The target was a helix-turn-helix transcriptional regulator from Chryseobacterium: KMIQEKLRTLRKQKKMSQETMAKILSTDTSSYSRKENGKSKIHDDEWEKLAKALEVSVDDIKESEFSGNCSQ

The starting binder was a nanobody (VHH): QVQLVESGGGLVQAGGSLRLSCAASGFTFSSYNSRWYRQAPGKEREWVAAILAGIDITYYADSVKGRFTISRDNAKNTVYLQMNSLKPEDTAVYYCNVALMRSGGTYEAYWGQGTQVTVSA

Residues are numbered sequentially along each chain, without an antibody numbering scheme. None of these binders was made or assayed; all structures and binding effects are predictions.

The site comprised target residues K14, T20, K23, I24, K52 and A53 in helices, and K15, M16, E55 and V56 in loops. On one side, binder CDR2 residues L52, I57 and Y59 covered target M16, T20, K23 and I24, while framework W47 lay against target K15. On the other, binder N33 and R35 of CDR1 and A99 and M101 of CDR3 gathered around target E55.

In trial 1, the binder bearing L52->F was predicted to stick to the target far worse than the running best, then the starting design. The CDR2 leucine had rested against target I24. With phenylalanine, the binder could not be placed reliably, so crowding by the larger, stiffer ring was only a possible explanation.

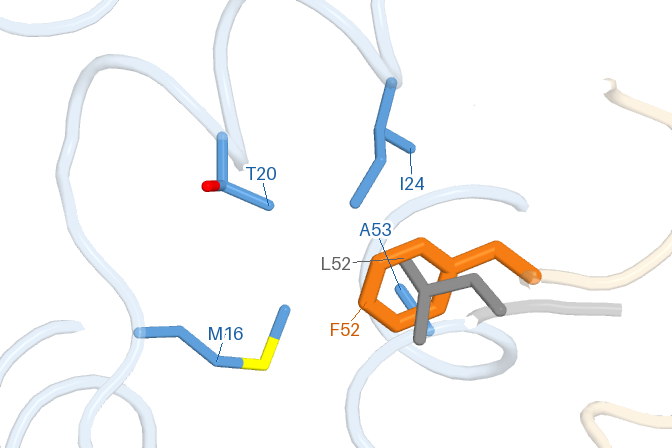
Binder L52->F near target M16, T20, I24 and A53, with the old side chain gray, the new one orange and target residues blue. Only one of the repeated predictions is pictured each time, with dashes for its possible hydrogen bonds; some don't hold up in repeat predictions, and the text doesn't count them.

Trial 2, M101->G + Y107->M, was classified as strongly reducing predicted affinity. In CDR3, binder M101 had lain against target E55 and V56, while binder Y107 only grazed target E55. No dependable binding geometry emerged, and the loss could not be assigned to either substitution alone.

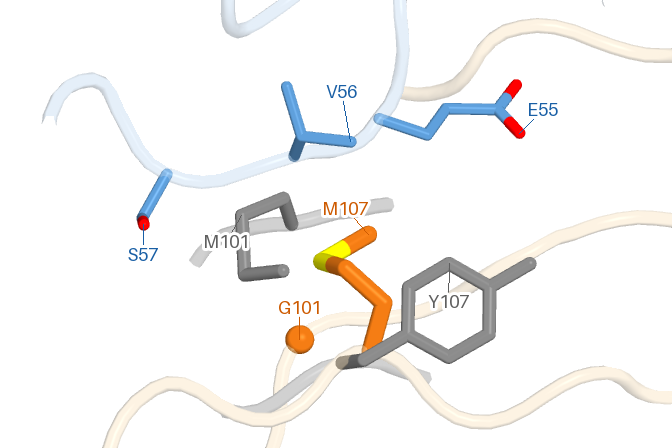
Binder M101->G + Y107->M, overlaid on the earlier pose, beside target E55, V56 and S57.

In trial 3, the binder was altered by Y59->R. Its predicted grip loosened greatly. The tyrosine had covered target M16 and T20, and the variant found no convincing position. A flexible, charged chain was probably a poor replacement for a ring on the methionine side chain and threonine methyl group.

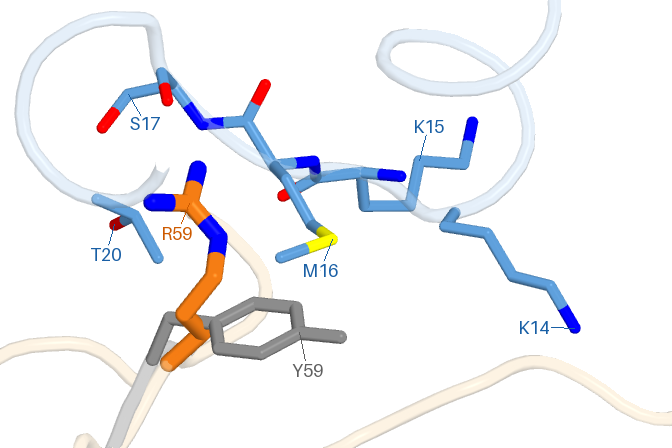
Binder Y59->R, overlaid on the earlier pose, with target K14, K15, M16 and T20.

The binder bearing I55->L + Y59->I, in trial 4, was predicted to bind far worse than the running best. Binder I55 in CDR2 had only brushed target I24, whereas binder Y59 sat against target M16 and T20. The new complex was uncertain. Loss of the ring was a plausible cause, although the paired change did not isolate it.

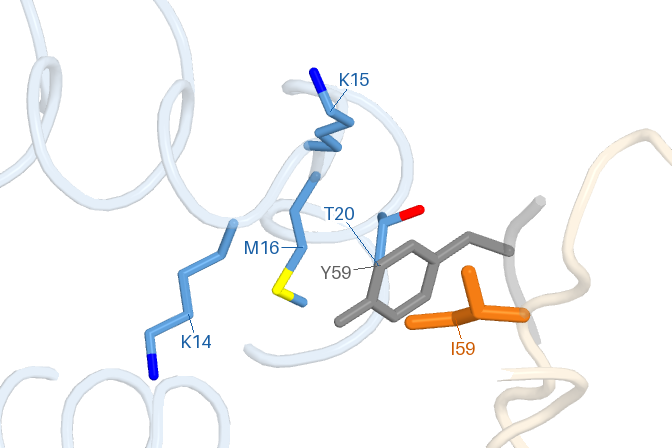
Binder Y59->I beside target K14, K15, M16 and T20.

Trial 5, S31->D + A53->G, was classified as enhancing predicted affinity. Binder S31 in CDR1 had had no lasting contact, but aspartate formed a salt bridge with target K52. Binder position 53 in CDR2 skimmed that lysine both before and after. The new charge pair offered a reasonable explanation, though glycine may also have helped the loop adjust. Both substitutions entered the running best.

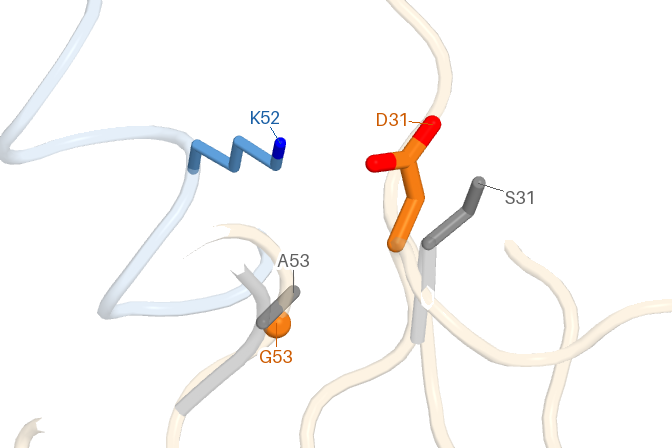
Binder S31->D + A53->G around target K52.

Trial 6 altered the binder by L52->F + I57->V, and its modelled grip loosened. Phenylalanine reached target M16, T20 and A53 as well as I24, the leucine's partner. Valine kept the isoleucine's contact with target K23 but lost target I24. Elsewhere, binder I55 settled against target I24 and binder Y107 against target E55 and V56, while binder Y59 left target K15 and binder M101 left target E55. Binder R35 also moved away from the like charge of target K14. The larger ring may have shifted the interface, touching more of the target while fitting it less well.

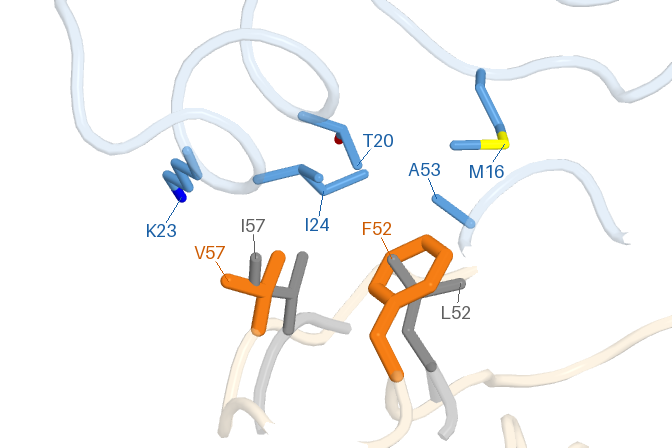
Binder L52->F + I57->V among target M16, T20, K23, I24 and A53.

In trial 7, the binder bearing N33->Y + Y59->E was expected to stick far less well than the running best. The asparagine had hydrogen-bonded to target E55 and the backbone of target K52 and A53, and the original tyrosine had spanned target K15, M16 and T20. No trustworthy arrangement remained. Either bulk in a close polar network or charge on a packing surface could have been responsible.

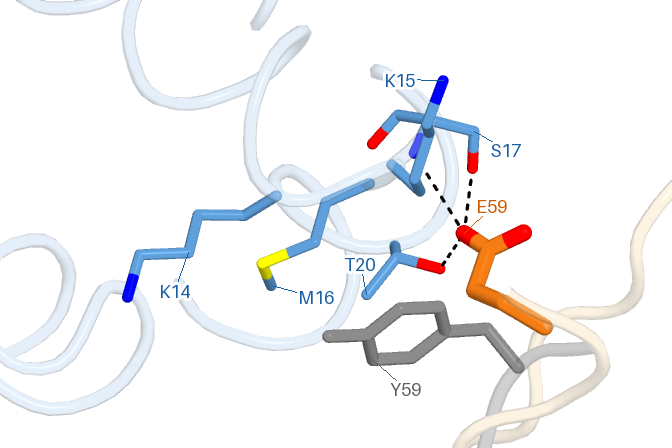
Binder Y59->E near target K14, K15, M16 and T20.

For trial 8, M101->R, the computed classification was affinity-enhancing. Methionine had leaned on target E55 and V56, yet arginine made no persistent contact. Binder Y107 gained packing against target E55, while binder A99 lost it and binder N33 lost its hydrogen bond to the backbone of target K52. These contacts did not readily explain the gain, although longer-range attraction to target E55 was conceivable. The arginine was carried forward.

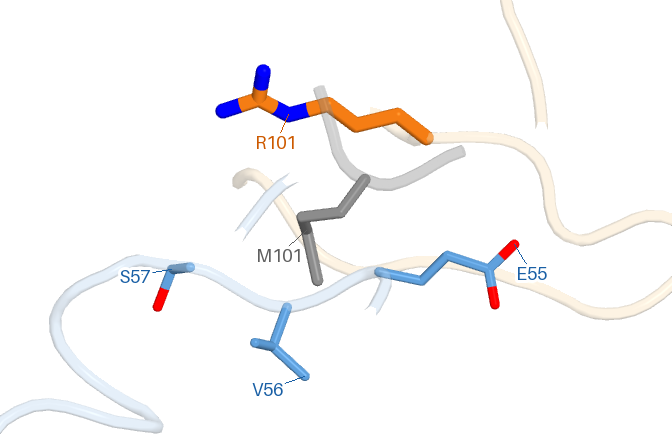
Binder M101->R beside target E55, V56 and S57.

In trial 9, the binder was altered by I57->V. Its predicted grip stayed about as it was. Valine, one carbon smaller, retained target K23 and gave up target I24, which binder I55 then covered, perhaps in compensation. The running best was unchanged. This tolerance suggested that phenylalanine had caused the loss in trial 6, albeit in a slightly different binder.

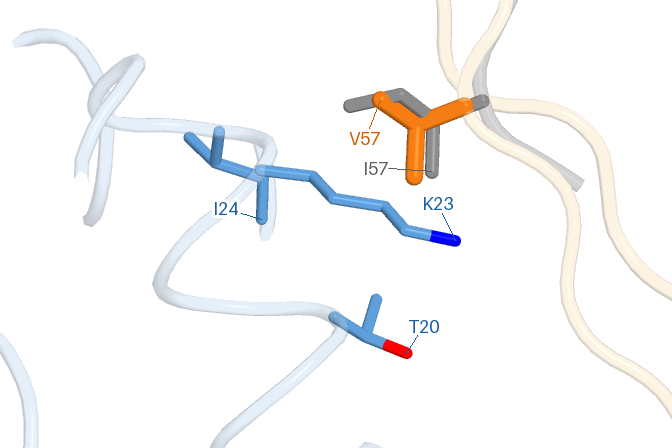
Binder I57->V next to target T20, K23 and I24.

The binder bearing R35->E + Y107->K, in trial 10, was predicted to hold the target far less well than the running best. Binder R35 had formed a salt bridge with target E55 despite lying near target K14, and binder Y107 had rested on target E55 and V56. The variant's placement was unresolved. Charge reversal could have turned the salt bridge into a repulsion, but the aromatic ring was lost at the same time.

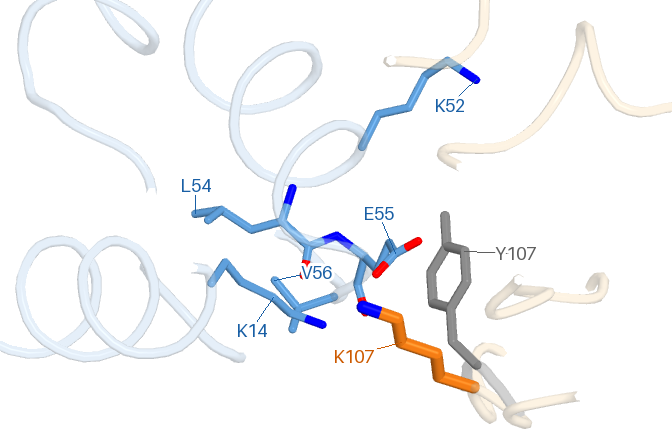
Binder Y107->K, overlaid on the earlier pose, with target K14, K52, E55 and V56.

Trial 11, F29->I + I57->V, was classified by prediction as affinity-enhancing. Binder position 29 in CDR1 had no stable target contact with either side chain, and valine again kept target K23 while releasing target I24. Because I57->V alone had been neutral, the gain pointed to F29->I, by itself or together with the valine. Any such effect was presumably indirect, perhaps through the shape of CDR1. Both substitutions joined the running best.

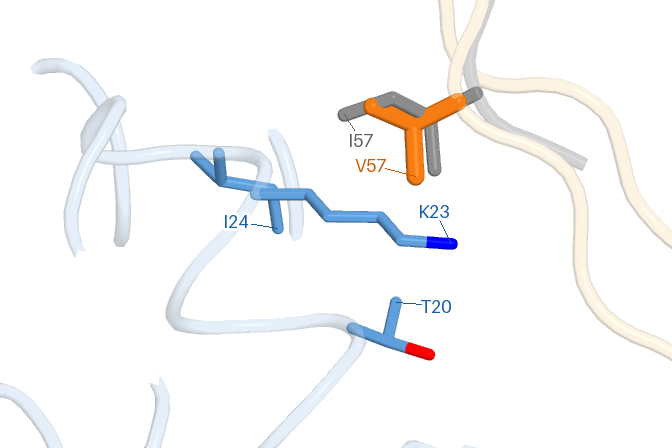
Binder I57->V with target T20, K23 and I24.

Trial 12 changed the binder by G53->E + Y107->V, and its computed grip weakened sharply. The glycine had lain at the fringe of target K52, and the tyrosine against target E55. Glutamate might in principle have paired with that lysine, but no reliable complex supported the idea. Either lost glycine flexibility or the shorter reach of valine could have mattered.

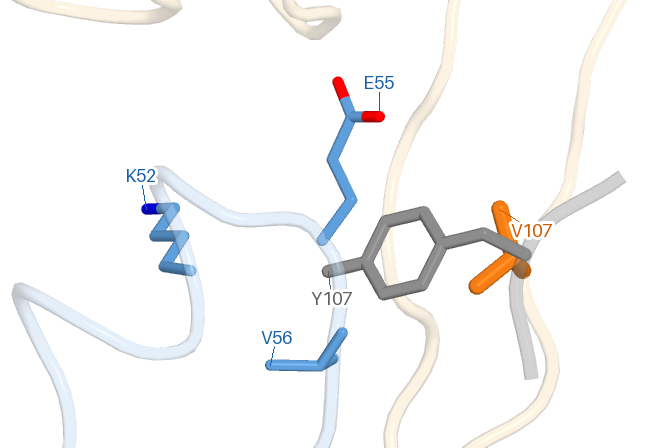
Binder Y107->V near target K52, E55 and V56.

In trial 13, the binder bearing Y59->T was predicted to stick far worse than the running best. By this stage, the tyrosine hydrogen-bonded to the backbone of target K14 and lay across target K15, M16 and T20. Threonine kept only target T20, and binder D31 lost the backbone hydrogen bond it had by then made with target K52. A hydroxyl on a short side chain apparently could not replace one held out on a broad ring.

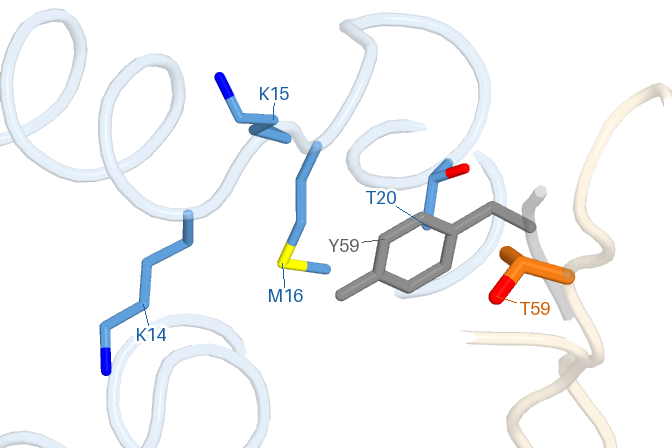
Binder Y59->T facing target K14, K15, M16 and T20.

Trial 14, D31->L + L52->R, was classed as a large reduction in predicted affinity. Binder D31 had made its backbone hydrogen bond with target K52, and binder L52 had nestled against target M16 and I24. The variant had no well-defined position. Burying a charge against those nonpolar residues was probably costly, though removing the aspartate may have contributed.

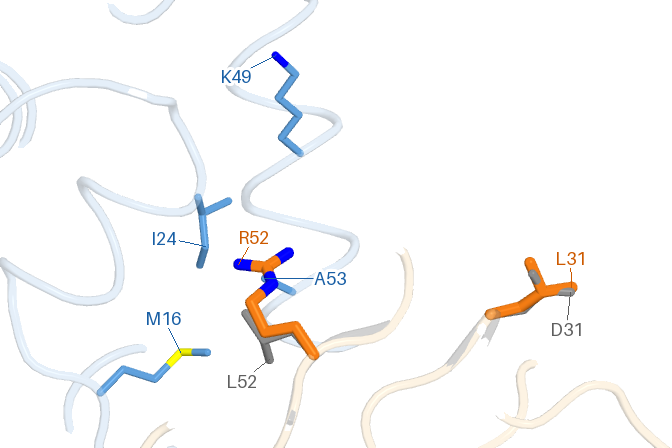
Binder D31->L + L52->R, overlaid on the earlier pose, with target M16, I24, K49 and A53.

In trial 15, the binder was altered by Y59->K. Its predicted hold became far looser. Lysine hydrogen-bonded to the backbone of target K15, but the tyrosine's bond to target K14 and its packing across target K15, M16 and T20 disappeared. Binder W47 also parted from target K15. Neither the new bond nor the separation of binder R35 from target K14 seemed to repay the lost packing.

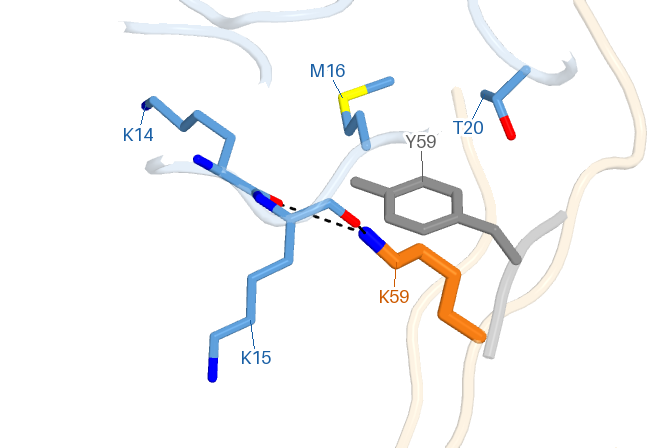
Binder Y59->K alongside target K14, K15, M16 and T20.

The binder bearing Y107->N, in trial 16, was expected to bind far worse than the running best. The tyrosine had pressed against target E55, and with asparagine no credible complex was found. This substitution isolated a position previously changed only in pairs. The ring probably covered the glutamate's carbon chain, or supported CDR3, in a way that a small amide could not.

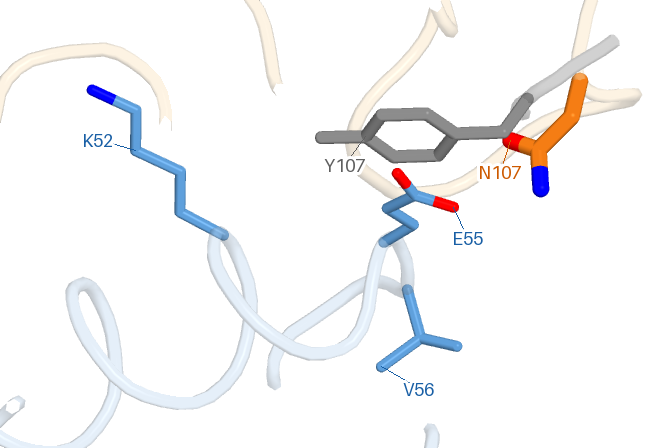
Binder Y107->N beside target K52, E55 and V56.

For trial 17, D31->R + L52->R, the computed classification was strongly affinity-reducing. The aspartate had engaged target K52 and the leucine target M16 and I24; the new contacts could not be established. The resemblance to trial 14 cast suspicion on the shared L52->R, although both trials also removed the aspartate, and this one risked repulsion from target K52.

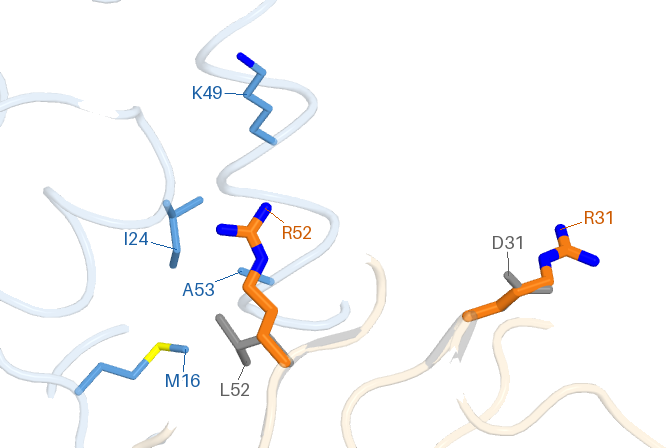
Binder D31->R + L52->R, overlaid on the earlier pose, near target M16, I24, K49 and A53.

In trial 18, the binder was altered by L52->G. Its modelled grip loosened greatly. Glycine left no side chain to meet target M16 and I24, and the binder's placement became uncertain. Together with the phenylalanine and arginine variants, this suggested a need for a nonpolar side chain of moderate size.

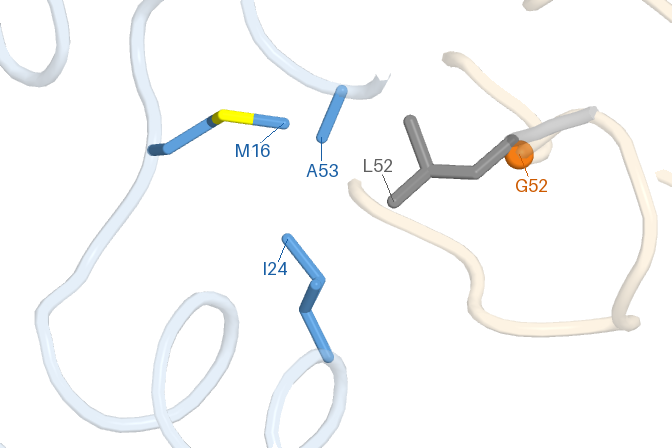
Binder L52->G, overlaid on the earlier pose, with target M16, I24 and A53.

The overall best design came from trial 11. It carried F29->I + S31->D + A53->G + I57->V + M101->R and was predicted to bind far better than the start, with a confidently modelled interface.

Its sequence was: QVQLVESGGGLVQAGGSLRLSCAASGFTISDYNSRWYRQAPGKEREWVAAILGGIDVTYYADSVKGRFTISRDNAKNTVYLQMNSLKPEDTAVYYCNVALRRSGGTYEAYWGQGTQVTVSA

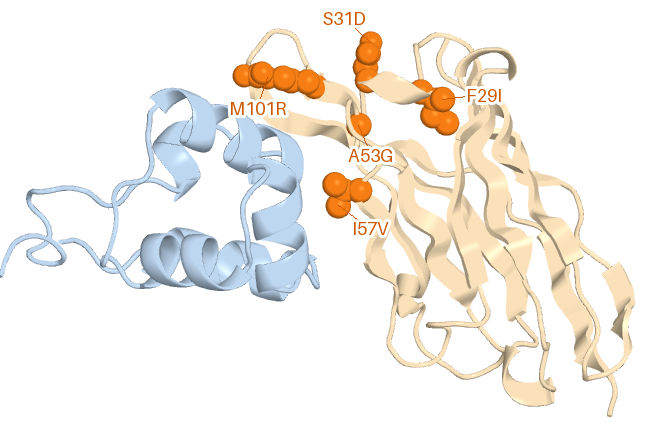
The whole final complex, with the target pale blue, the binder pale orange and the side chains that differ from the start as orange spheres.

Against this target, the predictions favored closely fitted packing beside a polar network. The clearest preferences were for tyrosine at binder 59, spanning target K15, M16 and T20 and bonding to the backbone of target K14; leucine at binder 52, against target M16 and I24; and tyrosine at binder 107, against target E55. Binder W47 covered target K15, and either valine or isoleucine at binder 57 served for target K23. In the polar network, binder N33 hydrogen-bonded to target A53 and E55, binder R35 paired with target E55, and binder D31 made a backbone hydrogen bond with target K52, although none of these was varied alone.

The predictions disfavored replacing either tyrosine with a smaller or charged residue, and making binder position 52 aromatic, charged or empty. Paired substitutions that disturbed the polar network also fared poorly. The predicted gains came with changes around the edge of the interface that left its central side chains in place.